# Mutations at a nanobody interface with the CWC22 MI domain

The target is the MI domain of the Caenorhabditis elegans pre-mRNA-splicing factor CWC22 homolog: AFRREVYLTMQSSLDYQEAAHKLLKMKIPDSMQNELCAMLVDCCAQQRTYERFYGMLIERFCRLRLEYQQYFEKLCQDTYSTIHRIDITKLRNLARLIAHLLSTDAIDWKILADMKM

The starting binder is a 125-residue nanobody: EVQLVESGGGVVQPGRSLRLSCAASGFSISSYAMHWVRQAPGKGLEWIGNIFPNGDTEYNPSLKSLVTISRDDSTNTLYLQMNSLRAEDTAIYYCARNLVALPTGGNWDLYADYWGKGTLVTVSS

Co-folded model of the target and the binder:
């Protein structure tokens, strides 16, 4: 039910600003915030190609709350640690997402310490 | 308990400047996006702007040249500096935590998890 509600909310939205507005109005419990963040990344990865909608939406969430930024930073690090298990399409989308978040300073460059610079 | 308390409102002459304060308790102001919103008599809520946890600011384009948002992390206080005040700036001013603003047909659809009670600013000669 939760995953369906979030998915339908994003699909019914005209742009990332409307999606963010609707998602925050859902008053998602603290216990489900990491699940929300995981879903946003999953939706981005599962697209046929990288879509700016998800990059902009995730960037907005990172900026709103330090806790969201920390969740997305951990998800990026976890993705990198399993990079060899991810199919090429998802890998490409995730790489583009991470590049967007780093280039806009939505996540901290220090996460690259685990990624071997 | 999360609380937001605005202060610094009052009667001010046109052309003057005014700084509003919002004292926050129950959370660290540097961990959340913090916002200012106003409501003029007989009008809807109007988003003014915000400051993000990293210190960057974002403003309503129609107000950008007239306002500055800042914060003092050591006193856990949010500020709104307003310059060149006009009669149309008369409003109740609210601070809010973690607000999302969506412009809709000349109005704003706003959601925030916590709001202050507001402070009245009257611009009158």

Numbering runs sequentially along each chain, without an antibody scheme. The target site comprises two mostly helical stretches, Gln17 to Lys27 and Arg60 to Gln69, which mix leucines with basic residues. The binder's CDR3 loop mainly faces the first, and CDR1 and CDR2 face the second.

All structures and outcomes are computed predictions, with nothing measured in a laboratory. Each design mutates the current lead, initially the starting binder, and is compared with it.

## Phe52Asp, Val100Asn, Leu102Ser and Tyr111Trp

Binder Phe52 lies against target Arg60 and Arg63, while Val100, Leu102 and Tyr111 cover the target's first stretch. With all four mutated, predicted affinity falls sharply, and the design is discarded. No reliable pose emerges. Lost hydrophobic surface is a plausible cause, but no mutation can be singled out.

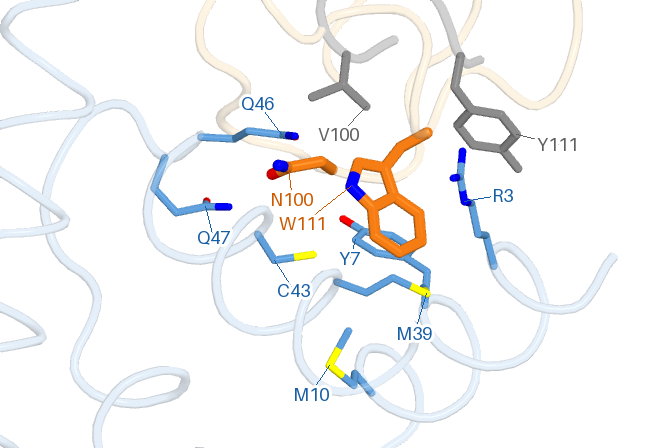
Tyr111Trp and Val100Asn, with the old binder overlaid on the new pose: old side chains gray, new ones orange, and target residues, including Tyr7, Met10 and Met39, blue. Each close-up shows one of several predicted models, with close polar atoms joined by dashes; the discussion ignores those that don't recur across predictions.

## Leu110Thr

Binder Leu110 only grazes target His21. With threonine, predicted affinity holds steady, and the current lead stays. The new residue also grazes His21, and although binder Leu102 and Asp109 lose some contact with that histidine, position 110 appears peripheral.

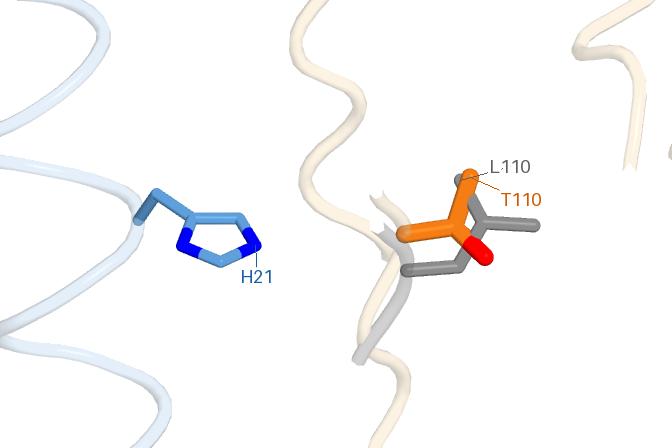
Leu110Thr beside target His21.

## Pro53Tyr

Binder Pro53, in CDR2, rests on target Leu64 and Arg65. Predicted affinity falls with tyrosine, so proline is retained. The pose is too uncertain to interpret, though the aromatic ring may be too bulky here.

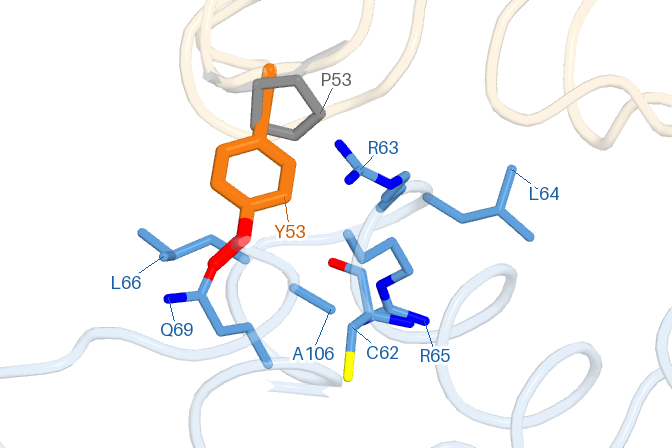
Pro53Tyr with target Cys62 to Leu66, Gln69 and Ala106.

## Ser31Lys, Asp56Gly, Ala101Ile and Pro103Ile

In the binder, Ser31 shares a backbone hydrogen bond with target Leu66, Asp56 forms a salt bridge with target Arg63, Ala101 brushes target His21, and Pro103 has no lasting contact. Predicted affinity falls steeply, and the set is dropped. Removing the salt bridge could contribute, but without a dependable pose the cause remains open.

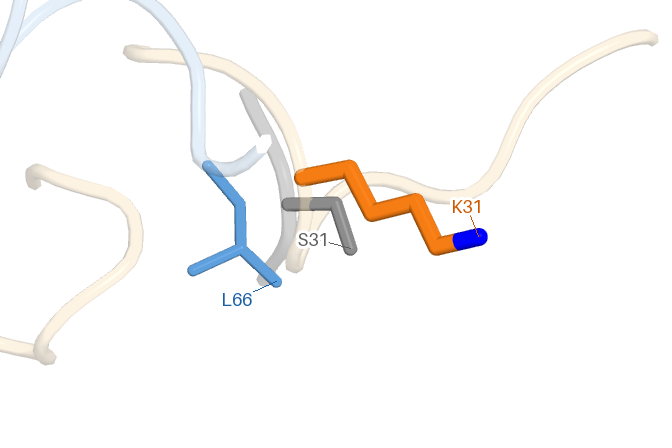
Ser31Lys beside target Leu66.

## Ala33Leu

Binder Ala33, in CDR1, sits against target Leu64, and their backbones are hydrogen-bonded. Predicted affinity falls sharply with leucine, which is not kept. The binder can no longer be placed with confidence; backbones this close probably leave too little room for a long, branched side chain.

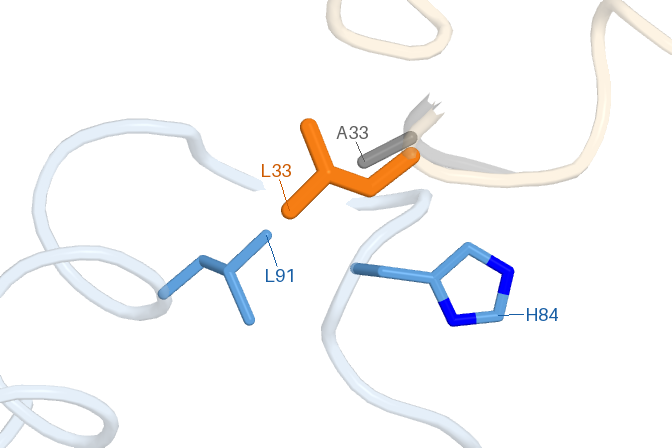
Ala33Leu with target His84 and Leu91, the old binder overlaid on the new pose.

## Pro53Ile

Isoleucine replaces the binder proline that touches target Leu64 and Arg65. Predicted affinity rises greatly, and this design becomes the current lead. Ile53 contacts target Arg63, Arg65, Leu66 and Gln69 and makes a backbone hydrogen bond with Arg63, while binder Ser31 now presses against target Leu66. The aliphatic side chain probably fits the leucine and the nonpolar arginine stems better. Unlike proline, isoleucine also has a backbone NH.

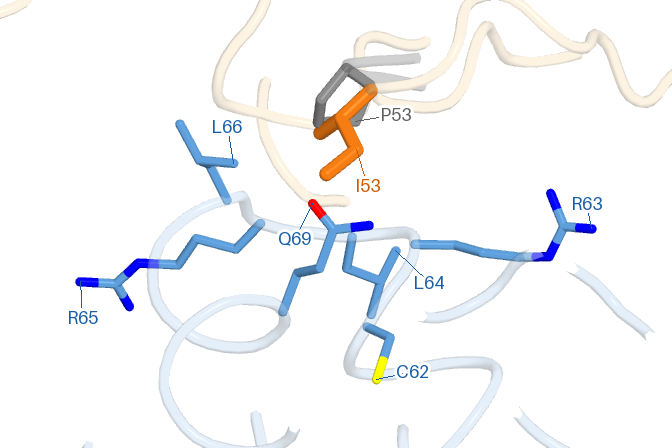
Pro53Ile with target Cys62 to Leu66 and Gln69.

## Ser31Lys

Binder Ser31 touches target Leu66 and bonds to its backbone. With lysine, predicted affinity is essentially unchanged, and serine stays. Both interactions persist, as is reasonable for a contact that relies on the main chain.

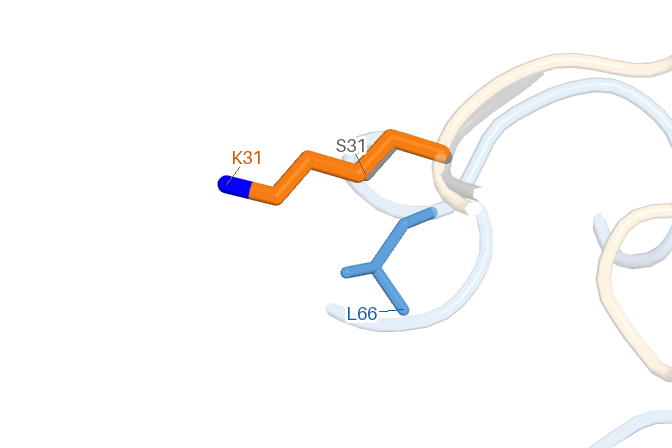
Ser31Lys next to target Leu66.

## Asn98Gly

Binder Asn98, in CDR3, now only skims target Leu64 and Arg65. On mutation to glycine, predicted affinity rises slightly, and the change is carried forward. Gly98 makes no persistent contact, but binder Phe52 gains one with target Leu64. Removing the side chain may let the surfaces settle closer.

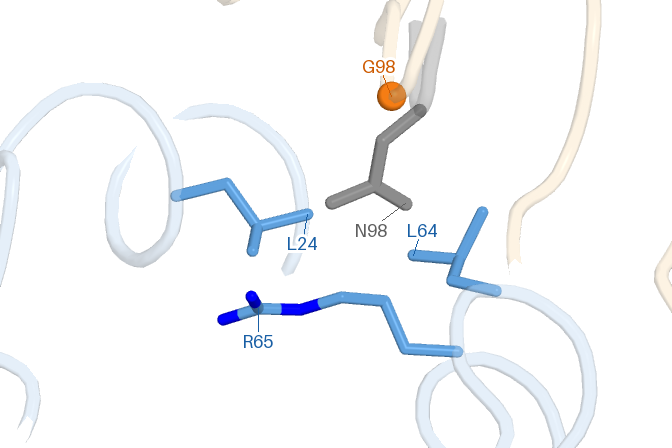
Asn98Gly with target Leu24, Leu64 and Arg65.

## Ser31Lys alongside Gly98

Lysine again replaces binder Ser31, which still meets target Leu66. Predicted affinity stays level, and the mutation is not adopted. The Leu66 interactions survive. Elsewhere, binder Asp113 gains a salt bridge to target Arg65, perhaps offsetting some lost packing and the lost bridge from binder Asp109 to target Lys25.

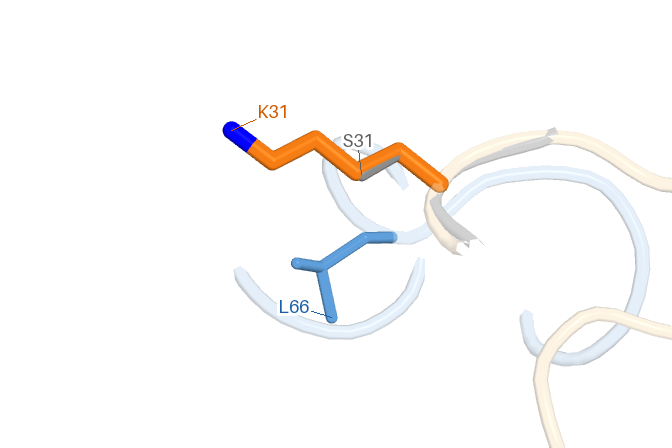
Ser31Lys with target Leu66.

## Ile53Trp

Binder Ile53 lies among target Arg63, Arg65, Leu66 and Gln69. Predicted affinity falls with tryptophan, so isoleucine remains. Trp53 reaches the same residues and hydrogen-bonds to the backbone of target Cys62 and Arg63, but binder Ser31, Phe52 and Asp109 each lose packing. The large ring may displace the rest of the interface.

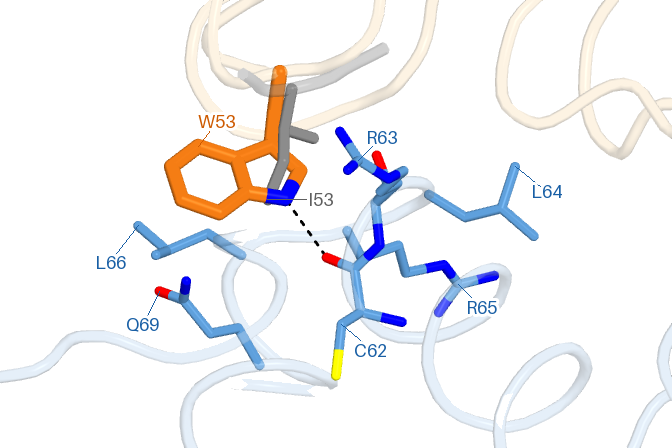
Ile53Trp with target Cys62 to Leu66 and Gln69.

## Ala33Val

Valine replaces binder Ala33 against target Leu64. Predicted affinity scarcely moves, and alanine is retained. Val33 preserves both the packing and the backbone hydrogen bond, suggesting room for valine, though not for the longer leucine.

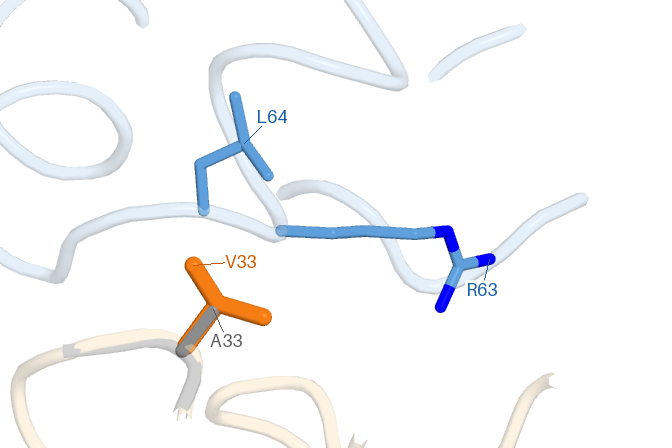
Ala33Val with target Arg63 and Leu64.

## Ser31Lys, Ala101Pro, Pro103Asn and Leu110Pro

In the binder, Ser31 meets target Leu66, Ala101 and Leu110 graze target His21, and Pro103 has no stable partner. Predicted affinity rises slightly, and all four mutations enter the current lead. The new residues add no contacts, but binder Val100 now touches target Ala20 and Leu64 and bonds through its backbone to target His21. The prolines may reshape CDR3, although their contribution is not isolated.

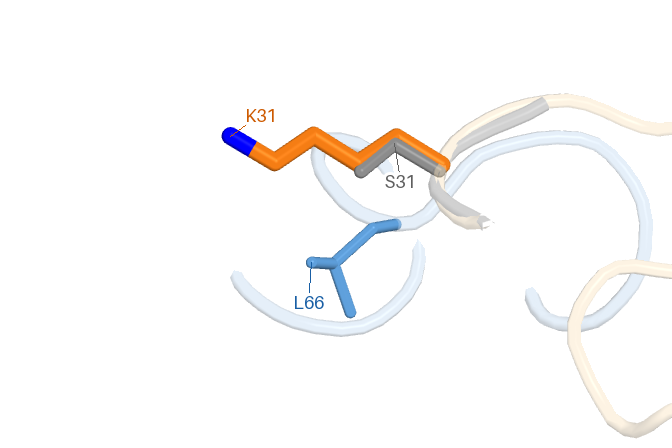
Ser31Lys shown with target Leu66.

## Ile53Leu

Binder Ile53, bonded to the backbone of target Arg63 and reaching target Gln69, becomes its isomer. Predicted affinity is about the same, and isoleucine stays. Leu53 lies along target Arg63 to Leu66 without that hydrogen bond, which suggests that aliphatic fit matters more than the bond.

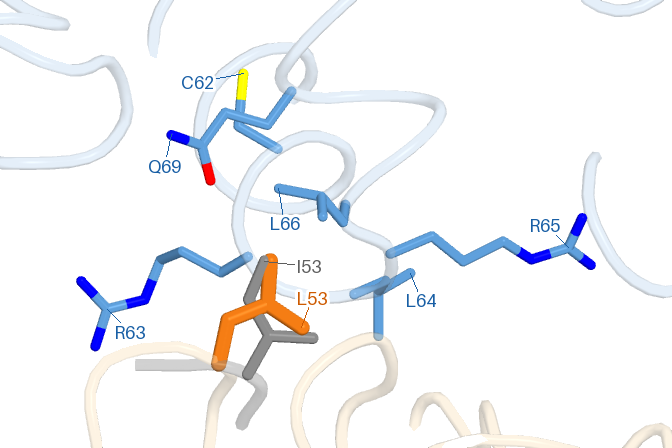
Ile53Leu with target Cys62 to Leu66 and Gln69.

## Lys31Trp, Ala33Val, Leu102Ser and Tyr111Glu

Binder Lys31 and Ala33 meet target Leu66 and Leu64 respectively; binder Leu102 covers target Glu18 and His21, and binder Tyr111 covers target Lys25 and Lys27. Predicted affinity shows little change, and the set is not kept. The CDR1 contacts persist, Ser102 makes only glancing contact, and Glu111 retains target Lys27. Binder Asp56 loses its salt bridge, but new contacts from binder Asn54, Val100 and Pro101 may compensate.

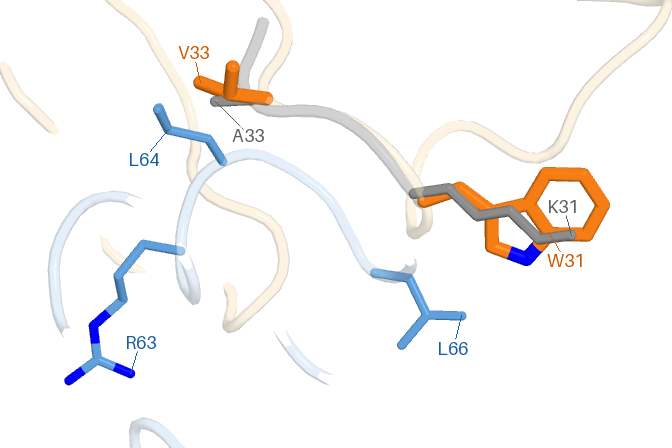
Lys31Trp and Ala33Val with target Arg63, Leu64 and Leu66.

## Asp109Ser

Binder Asp109, in CDR3, rests on target His21, hydrogen-bonds to it and forms a salt bridge with target Lys25. Predicted affinity falls sharply with serine, and aspartate stays. Ser109 keeps only the hydrogen bond, and binder Val100 loses target Ala20. Aspartate's charge and greater reach probably both suit this basic patch.

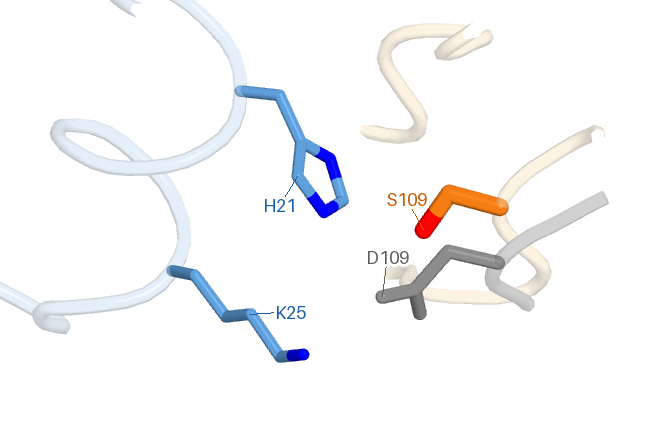
Asp109Ser with target His21 and Lys25.

## Leu102Gln

Binder Leu102 lies over target Glu18 and His21. With glutamine, predicted affinity holds level, leaving the current lead in place. Gln102 keeps both contacts and adds a hydrogen bond to the histidine, so this position apparently need not be hydrophobic.

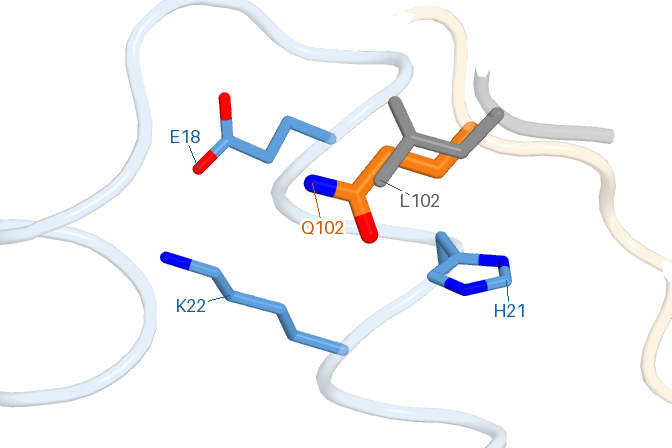
Leu102Gln with target Glu18, His21 and Lys22.

## Ala33Ser, Asn54Ser, Pro101Val and Leu102Val

In the binder, Ala33 contacts target Leu64, Asn54 brushes target Arg63, Pro101 brushes target His21, and Leu102 covers target Glu18 and His21. Predicted affinity is roughly unchanged, and none is adopted. Ser33 and Val102 keep their predecessors' contacts, while Ser54 and Val101 remain marginal. Binder Phe52 loses target Arg60 and binder Ile53 loses target Arg63, possibly balanced by gains at binder Leu99 and Tyr111.

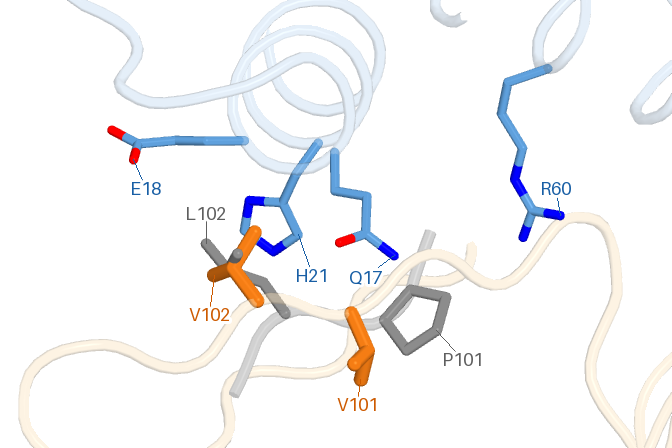
Leu102Val and Pro101Val with target Gln17, Glu18, His21 and Arg60.

## Ile53Pro

Binder Ile53, touching target Arg63, Arg65, Leu66 and Gln69, reverts to proline. Predicted affinity falls, and the reversion is rejected. Pro53 reaches only target Arg65, and binder Asp109 loses its hydrogen bond and salt bridge. Position 53 therefore seems to influence how the whole binder sits.

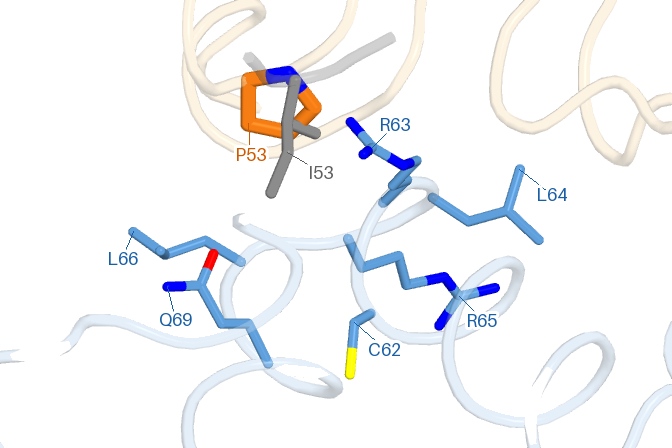
Ile53Pro with target Cys62 to Leu66 and Gln69.

## The accumulated mutations

The best design overall carries Ser31Lys, Pro53Ile, Asn98Gly, Ala101Pro, Pro103Asn and Leu110Pro: EVQLVESGGGVVQPGRSLRLSCAASGFSISKYAMHWVRQAPGKGLEWIGNIFINGDTEYNPSLKSLVTISRDDSTNTLYLQMNSLRAEDTAIYYCARGLVPLNTGGNWDPYADYWGKGTLVTVSS

Its predicted affinity is far above that of the starting binder, with moderate confidence in the modelled interface.

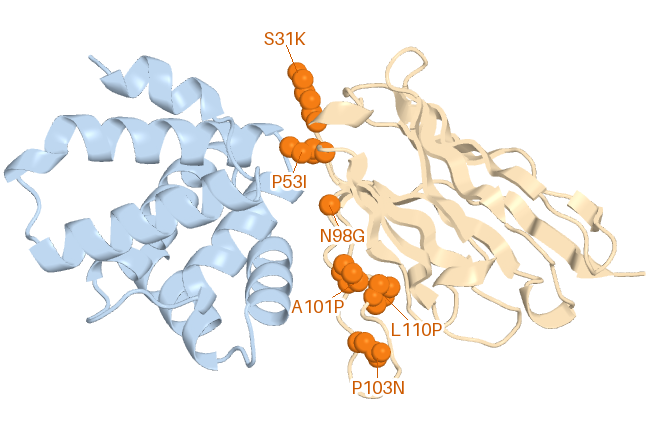
The final complex, with the target pale blue, the binder pale orange and side chains that differ from the start as orange spheres.

## What the predictions favor

The predictions favor a medium-sized aliphatic residue, isoleucine or leucine, at binder position 53, against target Arg63 to Leu66. They also favor aspartate at binder position 109, facing target His21 and Lys25. Binder position 33 suits a small residue beside target Leu64, and glycine is slightly preferred to asparagine at binder position 98.

Around these, binder Phe52 and Val100 supply nonpolar packing, and binder Asp56 and Glu58 pair with target Arg63 and Arg60, although none was mutated alone. Binder positions 31, 102 and 110 accept varied side chains.

The predictions disfavor proline or a large aromatic at binder position 53, leucine at 33 and serine at 109. They also caution against making several hydrophobic contact residues polar at once.